# Reviewing a nanobody interface with a cyanobacterial DUF1257 protein

This site on a DUF1257 domain-containing protein from Cyanobacteriota mixes small nonpolar patches with acidic and basic side chains. A binder has to cover the patches without burying an unpaired charge or crowding like charges together.

Target: MSHFSTLRTKVTDAAILTSALNDLGISVQTDADVRGYNGQQIRADIVAVLEGEYDLGWSQNADGSFDLIADLWGVAKRHNQTELINSINQKYAINKTLSEVKRTGLNNANVSLVLQ

Starting nanobody: QVQLVESGGGLVQAGDSLRLSCAASGRTLSRYVMAWFRQAPGKEREFVAAIKWSDGSTYYADSVRGRFTISKDNAKNTVNLRMNSLKSEDTAIYYCAAAWGTDPDYLSLPSVYQYWGQGTQVTVSS

The predicted pose of the binder on its target:
């Protein structure tokens, strides 16, 4: 019996998700197994390797969006899962905005000083 | 996991050429972008060049365009950086990096790369 949940997210860029996880000090693996209940594992494209025996995973859909894949009950044993996921999503949104500014040729522009 | 090991660094004179190599192991690279970054003392890590493994598309920082060539060897699972017309400002530790599924628009950002090598020193004397 699988305890993994699959939730649609607003994540569309693996690169930005990686930068968000790194900024939060969370270890990242790619094309790796997400640890779940009773040693169960499921493959994901991006994995946040958490302390304890449970991880968060993200896998890309055909439309480019990412689903979150995790045993959220297991994650909750060591983490405030809601707070953790909210922090990741918030950092993702910030980093995506900053990366879009850099991509449009505003490198070193005062935009970064205004965004905060 | 992807493990990256750089080689080919050394001391050379301005105007010389040098070839760096990065051996990758642990995963097939088909979904990855491979890149070189460099870091001079007291400076932040700087993008040099990248290659998308699947189609061989290449990308260069303006400071090295025309002088450096990034390439890959599918059989050896390696990425190479041929550096011609070296200048003293090219002196740095050169790092190989790998990123899964990265959009080309983000290649210059070190924070999007999941794997890094230990680095190889390149010193260009005048």
């Amino acid at each position: 019996m699988s305890h993994f949940s699959t939730l649609r997210t607003k994540v569309t860029d693996a690169a930005i998700l990686t930068s968000a996880l790194n900024d939060l000090g969370i270890s990242v693996q790619t094309d790796a197994d997400v640890r779940g209940y009773n040693g169960q594992q499921i493959r994901a494209d991006i994995v946040a390797v958490l302390e304890g025996e449970y991880d968060l995973g993200w896998s890309q859909n055909a439309d480019g969006s990412f689903d979150l894949i995790a045993d959220l009950w297991g994650v909750a044993k060591r983490h405030n899962q809601t707070e953790l996921i909210n922090s990741i999503n918030q950092k993702y949104a910030i980093n995506k905005t900053l990366s879009e500014v850099k991509r449009t040729g505003l490198n070193n522009a005062n935009v970064s000083l205004v965004l905060q | 996991q992807v493990q990256l090991v750089e080689s080919g660094g050394g001391l050379v004179q301005a105007g010389d050429s040098l070839r760096l190599s990065c051996a990758a192991s642990g995963r097939t690279l088909s979904r990855y972008v491979m890149a070189w970054f460099r870091q001079a003392p007291g400076k932040e890590r700087e993008f040099v060049a990248a290659i998308k493994w699947s189609d061989g598309s290449t990308y260069y920082a303006d400071s090295v365009r025309g002088r450096f060539t990034i390439s890959k060897d599918n059989a050896k699972n390696t990425v190479n950086l041929r550096m011609n017309s070296l200048k003293s400002e090219d002196t740095a530790i050169y790092y190989c990096a790998a990123a899964w599924g990265t959009d080309p628009d983000y290649l210059s950002l070190p924070s999007v790369y999941q794997y890094w090598g230990q680095g190889t020193q390149v010193t260009v004397s005048s």

All structures and outcomes are computed rather than measured, with each effect reflecting a prediction model's assessment of the interface. Numbering runs sequentially along each chain, without an antibody scheme, and substitutions are always in the binder.

## G101→L and Y106→R

In CDR3, G101 grazes target A14, while Y106 lies against target D13, A15, I16 and S99 and hydrogen-bonds to E100. The mutant is predicted to bind far worse, with no reliable pose. Either losing the ring or crowding position 101 could be responsible.

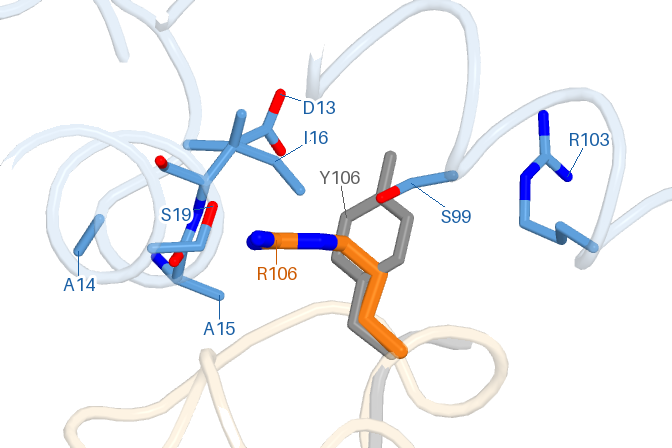
Y106→R overlaid on the earlier pose near target D13, I16 and S99, with the old side chain gray, the new one orange and target residues blue. In every panel, a dashed line is a polar contact in that particular model; some don't hold up in repeat predictions, and the text doesn't count them.

## A99→V and S108→P

Neither CDR3 residue has a consistent partner on the target. The modelled interaction gets much stronger, and both substitutions are carried forward.

The pose shifts: V99 brushes target A15, and P108 rests on target V111. Binder Q1 reaches target T30, binder R31 pairs with target D45, and binder D103 escapes its like-charge contact with target D13, although binder Y32 loses a hydrogen bond. Proline may stiffen CDR3 in a useful shape, but its contribution cannot be separated from valine's.

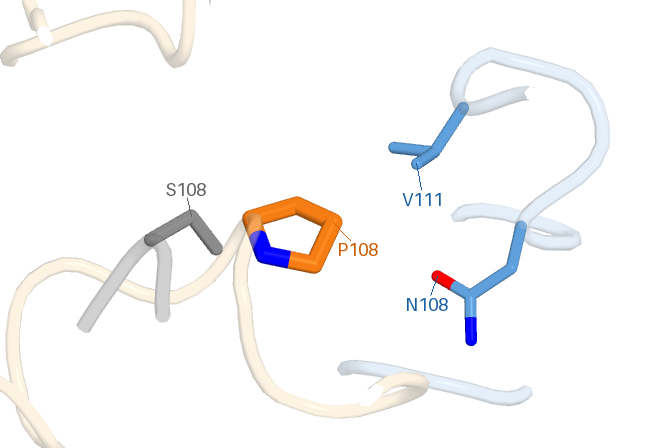
S108→P beside target N108 and V111.

## S57→P, G101→D, D103→N and Q114→N

S57 in CDR2 skims target V114 and L115. In CDR3, the backbones of G101 and D103 hydrogen-bond to target A14 and D13 respectively, and Q114 lightly touches target A14, A15 and T18.

The set is predicted to weaken binding. N103 keeps its bond, and P57 and N114 settle against target L115 and T18, but D101 loses the bond to target A14 and binder W100 leaves target F66. Aspartate may fit poorly at this close approach.

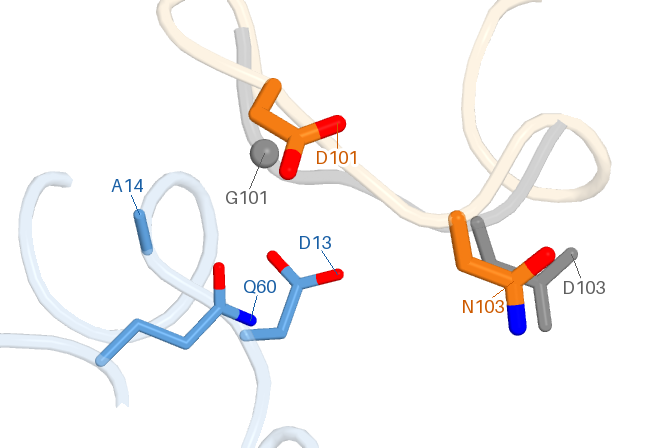
G101→D and D103→N with target D13, A14 and Q60.

## Y32→F and L109→Q

Y32 in CDR1 just reaches target T30, and L109 in CDR3 lies on target S99, K102 and L106. Predicted binding is essentially unchanged, so the pair is not kept. In a shifted pose, Q109 hydrogen-bonds to target S99 and binder D103 pairs with target R103, while contacts with target V111 and V114 disappear. Gains and losses plausibly cancel.

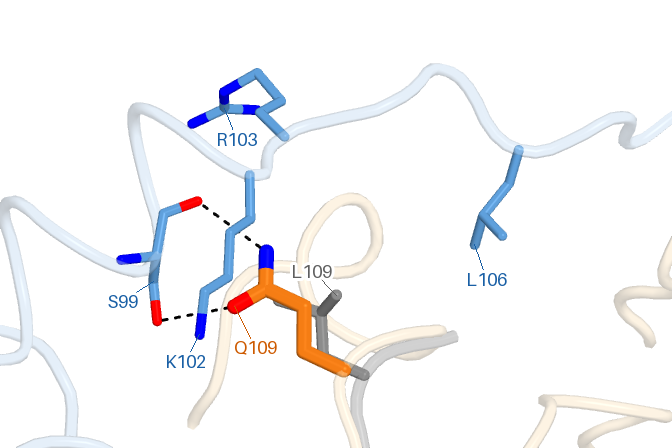
L109→Q among target S99, K102, R103 and L106.

## Y32→D and Y106→T

Y32 has only a glancing contact with target T30, whereas Y106 sits among target I16, S99, E100 and R103. The modelled interaction gets much weaker, and no dependable pose emerges. Threonine is probably too short to replace the ring, though the new CDR1 charge may also cost something.

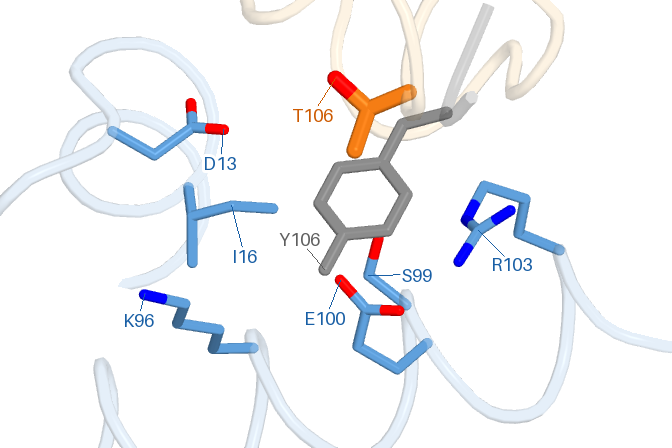
Y106→T with target I16, S99, E100 and R103.

## T58→D and G101→L

T58 in CDR2 hydrogen-bonds to the backbone of target V114, as G101 does to target A14. This mutant is predicted to bind worse. L101 keeps its bond and adds packing against target A14, D45 and F66, but D58 loses its bonds, and binder Y60 and D62 lose theirs to target S112 and N110. Disrupted backbone pairing with the target's tail may outweigh the added packing.

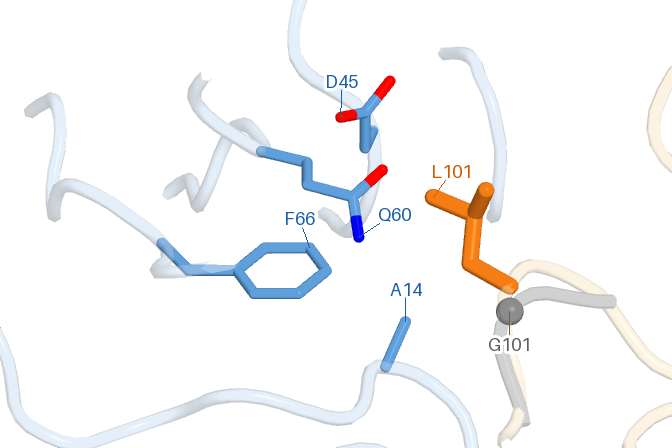
G101→L near target A14, D45, Q60 and F66.

## Y59→F and D105→N

Y59 in CDR2 rests on target L113, and D105 in CDR3 forms a salt bridge with target R103. The modelled interaction holds about level, and the best design so far stands. Both replacements preserve the packing, although the salt bridge goes, as does binder R65's hydrogen bond to target S112. The charge at binder position 105 seems dispensable here.

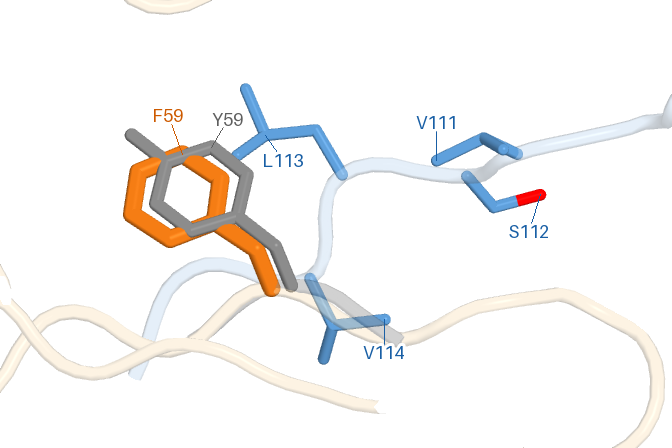
Y59→F alongside target V111 to V114.

## S57→T, Y106→F, S111→G and Y115→L

Y106 hydrogen-bonds to target E100. The others make faint contacts: S57 with the target's tail and, in CDR3, S111 with target S19 and K102 and Y115 with target T30.

Together the substitutions are predicted to weaken binding. F106 retains the ring's packing without the hydrogen bond, T57 meets target L115, and G111 and L115 in the binder make no lasting contact. The missing hydroxyl may matter, but binder Q1 and T58 also lose bonds.

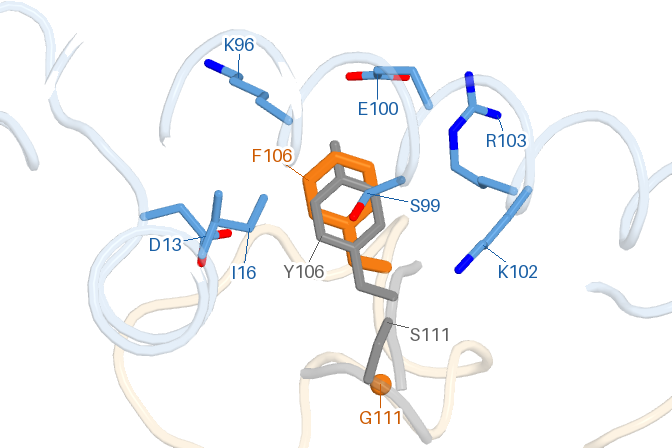
Y106→F and S111→G with target I16, S99, E100 and K102.

## R27→Q, Y59→K, D103→W and Y106→P

R27 in CDR1 forms a salt bridge with target D31, Y59 touches target L113, D103 bonds to target D13, and Y106 lies between target I16 and E100. The mutant is predicted to bind much worse and cannot be placed reliably. Proline is a likely contributor, since it removes the ring and constrains the backbone.

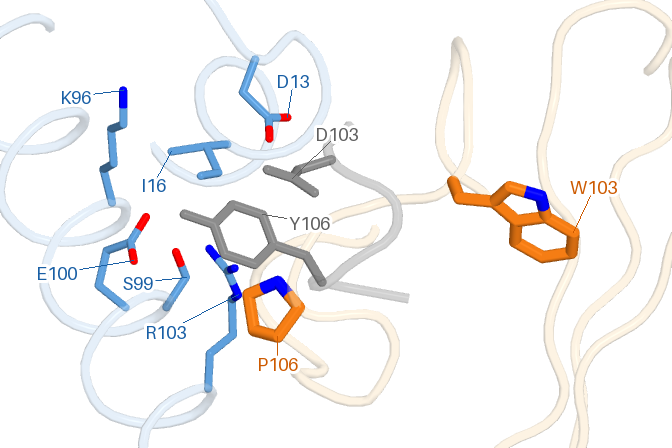
Y106→P and D103→W near target D13, I16, E100 and R103.

## Y32→F, V33→T, W53→L and L109→Q

Y32 grazes target T30, and L109 covers target S99, K102 and L106. V33 in CDR1 and W53 in CDR2 have no regular target partner. The modelled interaction gets stronger, making this the best design so far, with all four substitutions kept.

Q109 hydrogen-bonds to the side chain and backbone of target S99, and binder D103 pairs with target R103. Target D31 gains a hydrogen bond from binder T28 but loses its salt bridge with binder R27. Since Y32→F with L109→Q is neutral, the gain appears to need V33→T, W53→L or both. Neither new residue contacts the target steadily, so they may act through loop shape.

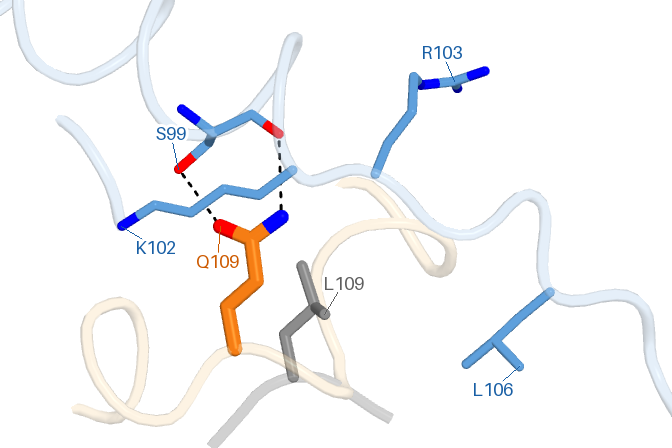
L109→Q beside target S99, K102, R103 and L106.

## T102→I and P108→Y

In CDR3, T102 hydrogen-bonds to target D13 and leans on A15, while P108 now rests on target L106. The pair is predicted to weaken binding sharply, leaving the pose uncertain. Isoleucine lacks the hydroxyl and tyrosine trades rigidity for bulk, so either could unsettle the loop.

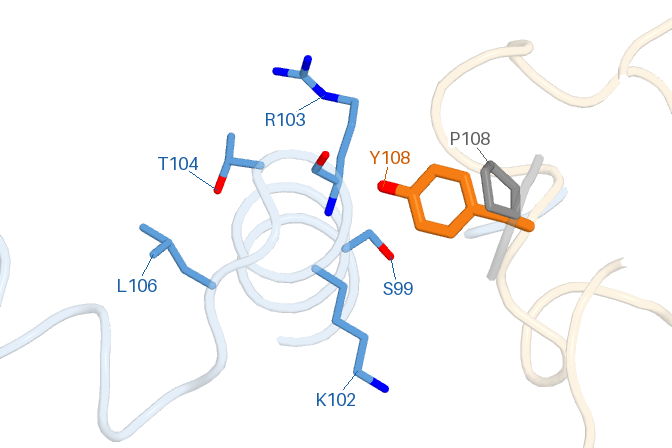
P108→Y with target K102, R103 and L106.

## T58→D, G101→T, T102→L and D105→K

T58 no longer has a steady contact, but G101 bonds to target A14, T102 to target D13, and D105 pairs with target R103. The mutant is predicted to bind far worse, without a credible pose. Lysine probably repels the target arginine, and leucine cannot supply threonine's side-chain hydrogen bond.

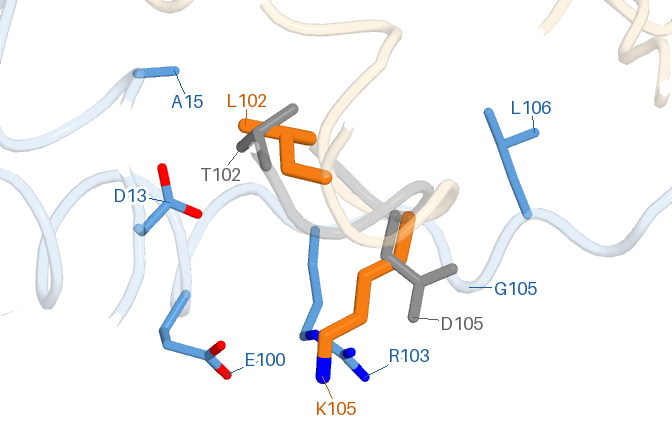
D105→K and T102→L overlaid on the earlier pose near target D13, A15 and R103.

## R27→K and D103→R

R27 hydrogen-bonds to the backbone of target D31. D103 bonds to target D13 and pairs with target R103, close to the acidic target E100.

Here the modelled interaction gets weaker. The new arginine forms a salt bridge with target E100 but sits near target R103 and lacks the bond to target D13, while K27 only brushes target D31. Reversing the charge seems to exchange one repulsion for another, so the lost hydrogen bonds may decide the result.

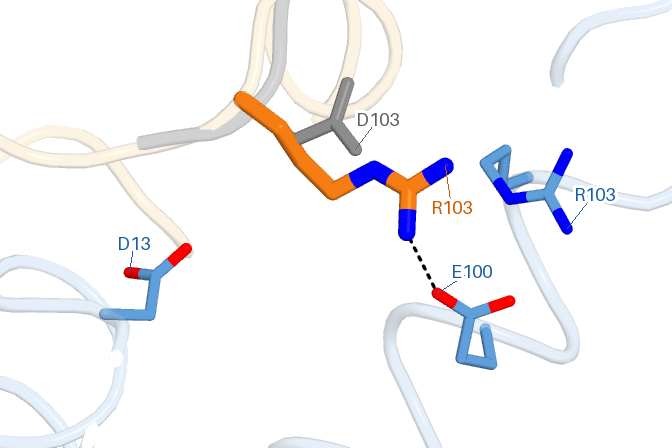
D103→R with target D13, E100 and R103, the old binder overlaid on the new pose.

## Y59→A, T102→R, D103→Y and D105→Y

Y59 now lacks a regular partner. T102 and D103 bond to target D13, and both binder aspartates pair with target R103. These changes are predicted to weaken binding greatly, and no trustworthy pose results. Dismantling so much of the polar network is the likely cause.

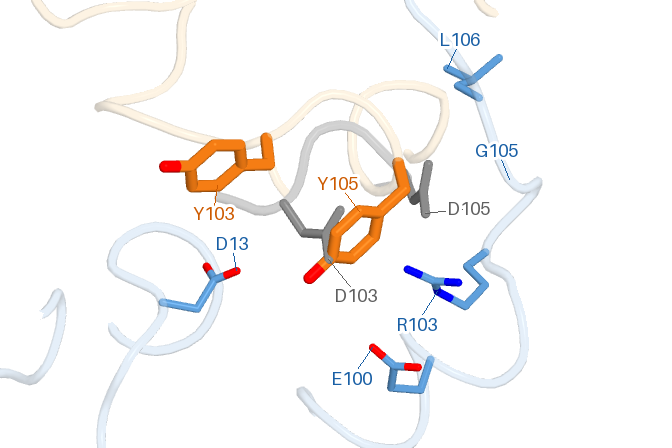
D103→Y and D105→Y overlaid on the earlier pose beside target D13, E100 and R103.

## R31→K, Y59→Q, P108→I and Q114→H

R31 in CDR1 pairs with target D45, P108 touches target L106, Q114 touches target T18, and Y59 is unengaged. The modelled interaction gets far weaker.

The nanobody docks differently, with K31 bonding to the backbone of target A62, H114 lying among target A14, T18, T30 and I46, and I108 out of contact. The histidine's gains apparently cannot repay the loss of the earlier arrangement.

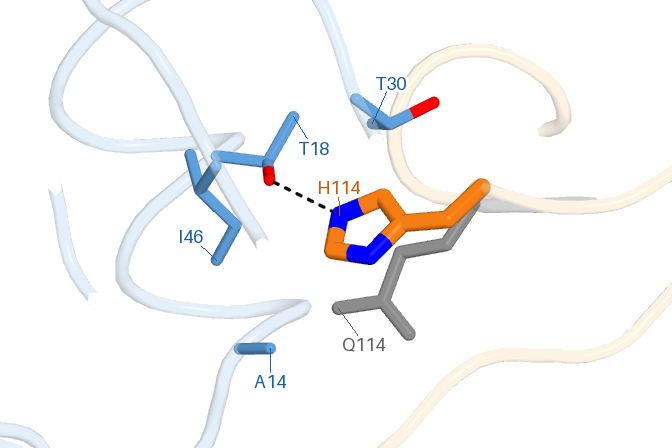
Q114→H with target A14, T18, T30 and I46, the old binder overlaid on the new pose.

## T102→V, P104→A, Q109→L and Q114→N

Within CDR3, T102 and Q109 hydrogen-bond to target D13 and S99 respectively, Q114 meets target T18, and P104 has no lasting contact. The mutant is predicted to bind much worse, with its placement unresolved. Earlier designs tolerate leucine at 109, so suspicion falls more on the lost threonine hydroxyl, the lost proline or the shortened residue 114.

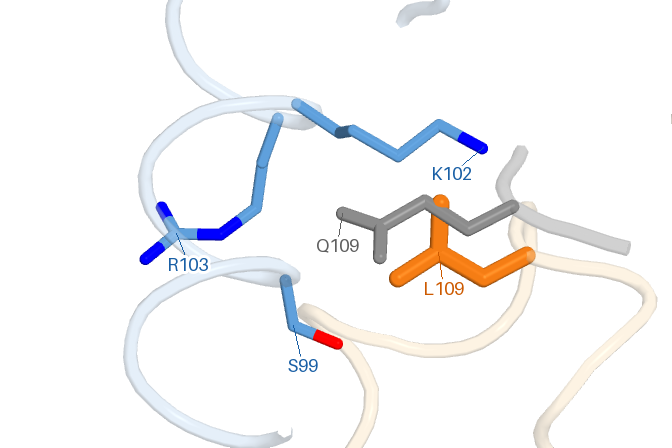
Q109→L near target S99, K102 and R103.

## D105→Q and Q109→Y

D105 pairs with target R103, and Q109 fits against target S99 and K102. The substitutions are predicted to weaken binding severely and yield no reliable pose. Given the earlier tolerance of asparagine at 105, added bulk at either position is a likelier cause than charge loss alone.

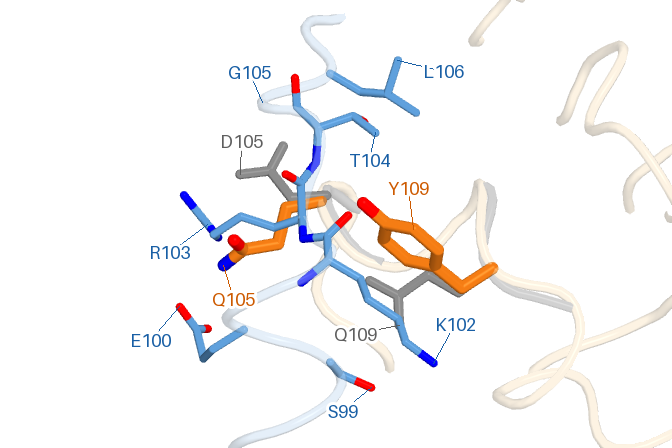
Q109→Y and D105→Q overlaid on the earlier pose with target S99, K102 and R103.

## G101→E and D105→E

G101 bonds to the backbone of target A14, and D105 forms its salt bridge with target R103. The modelled interaction gets much weaker.

E101 makes backbone bonds to target A14 and A15, but E105 touches target R103 without a salt bridge. Binder W100 leaves target F66, and binder T102 leaves target A15. The longer side chains probably displace the loop.

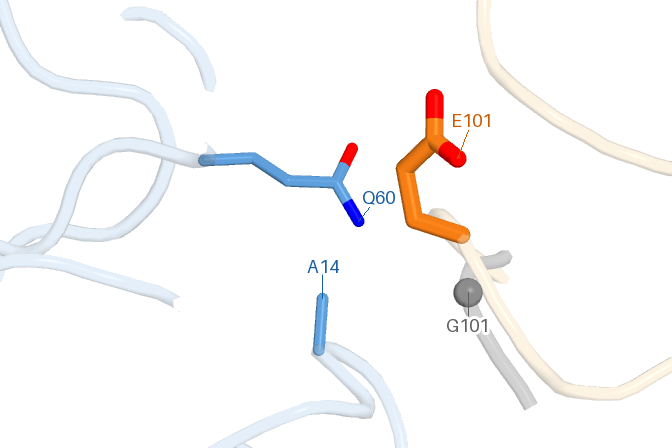
G101→E beside target A14 and Q60.

## What the predictions favor

The best design overall carries Y32→F, V33→T, W53→L, A99→V, S108→P and L109→Q. It is predicted to bind far better than the starting nanobody, with a confidently modelled interface.

Final sequence: QVQLVESGGGLVQAGDSLRLSCAASGRTLSRFTMAWFRQAPGKEREFVAAIKLSDGSTYYADSVRGRFTISKDNAKNTVNLRMNSLKSEDTAIYYCAAVWGTDPDYLPQPSVYQYWGQGTQVTVSS

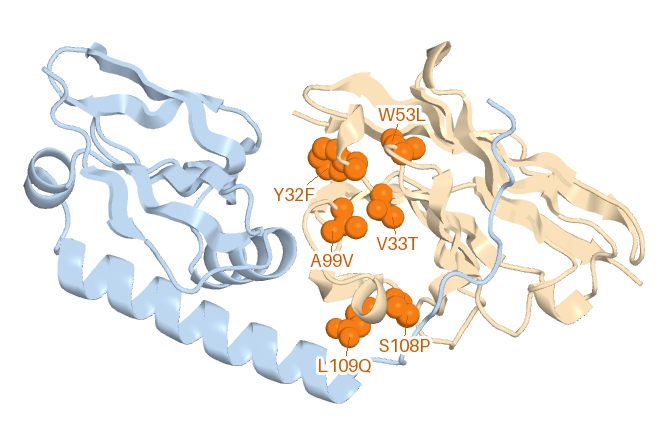
The whole final complex, with the target pale blue, the binder pale orange and side chains that differ from the start as orange spheres.

The predictions favor an interface carried by CDR3 and two of its aromatic residues. W100, never substituted, covers target A14, T30, D45, I46 and F66, while Y106 lies between target I16 and the helix bearing E100. Around them, the preferred pattern is glycine at 101 against target A14, threonine at 102 for target D13, and short polar side chains at 103 and 105 facing target R103. Proline suits 108, and either leucine or glutamine fits 109. In CDR1, R27, T28 and R31 supply polar partners for target D31 and D45.

Because every mutant combines substitutions, these preferences are inferences. The predictions argue against replacing binder Y106 or P108, enlarging G101, removing the T102 hydroxyl, or putting long, bulky or positive side chains at 103 and 105. Both predicted gains leave binder residues 100 to 106 intact and include changes at positions with little direct target contact.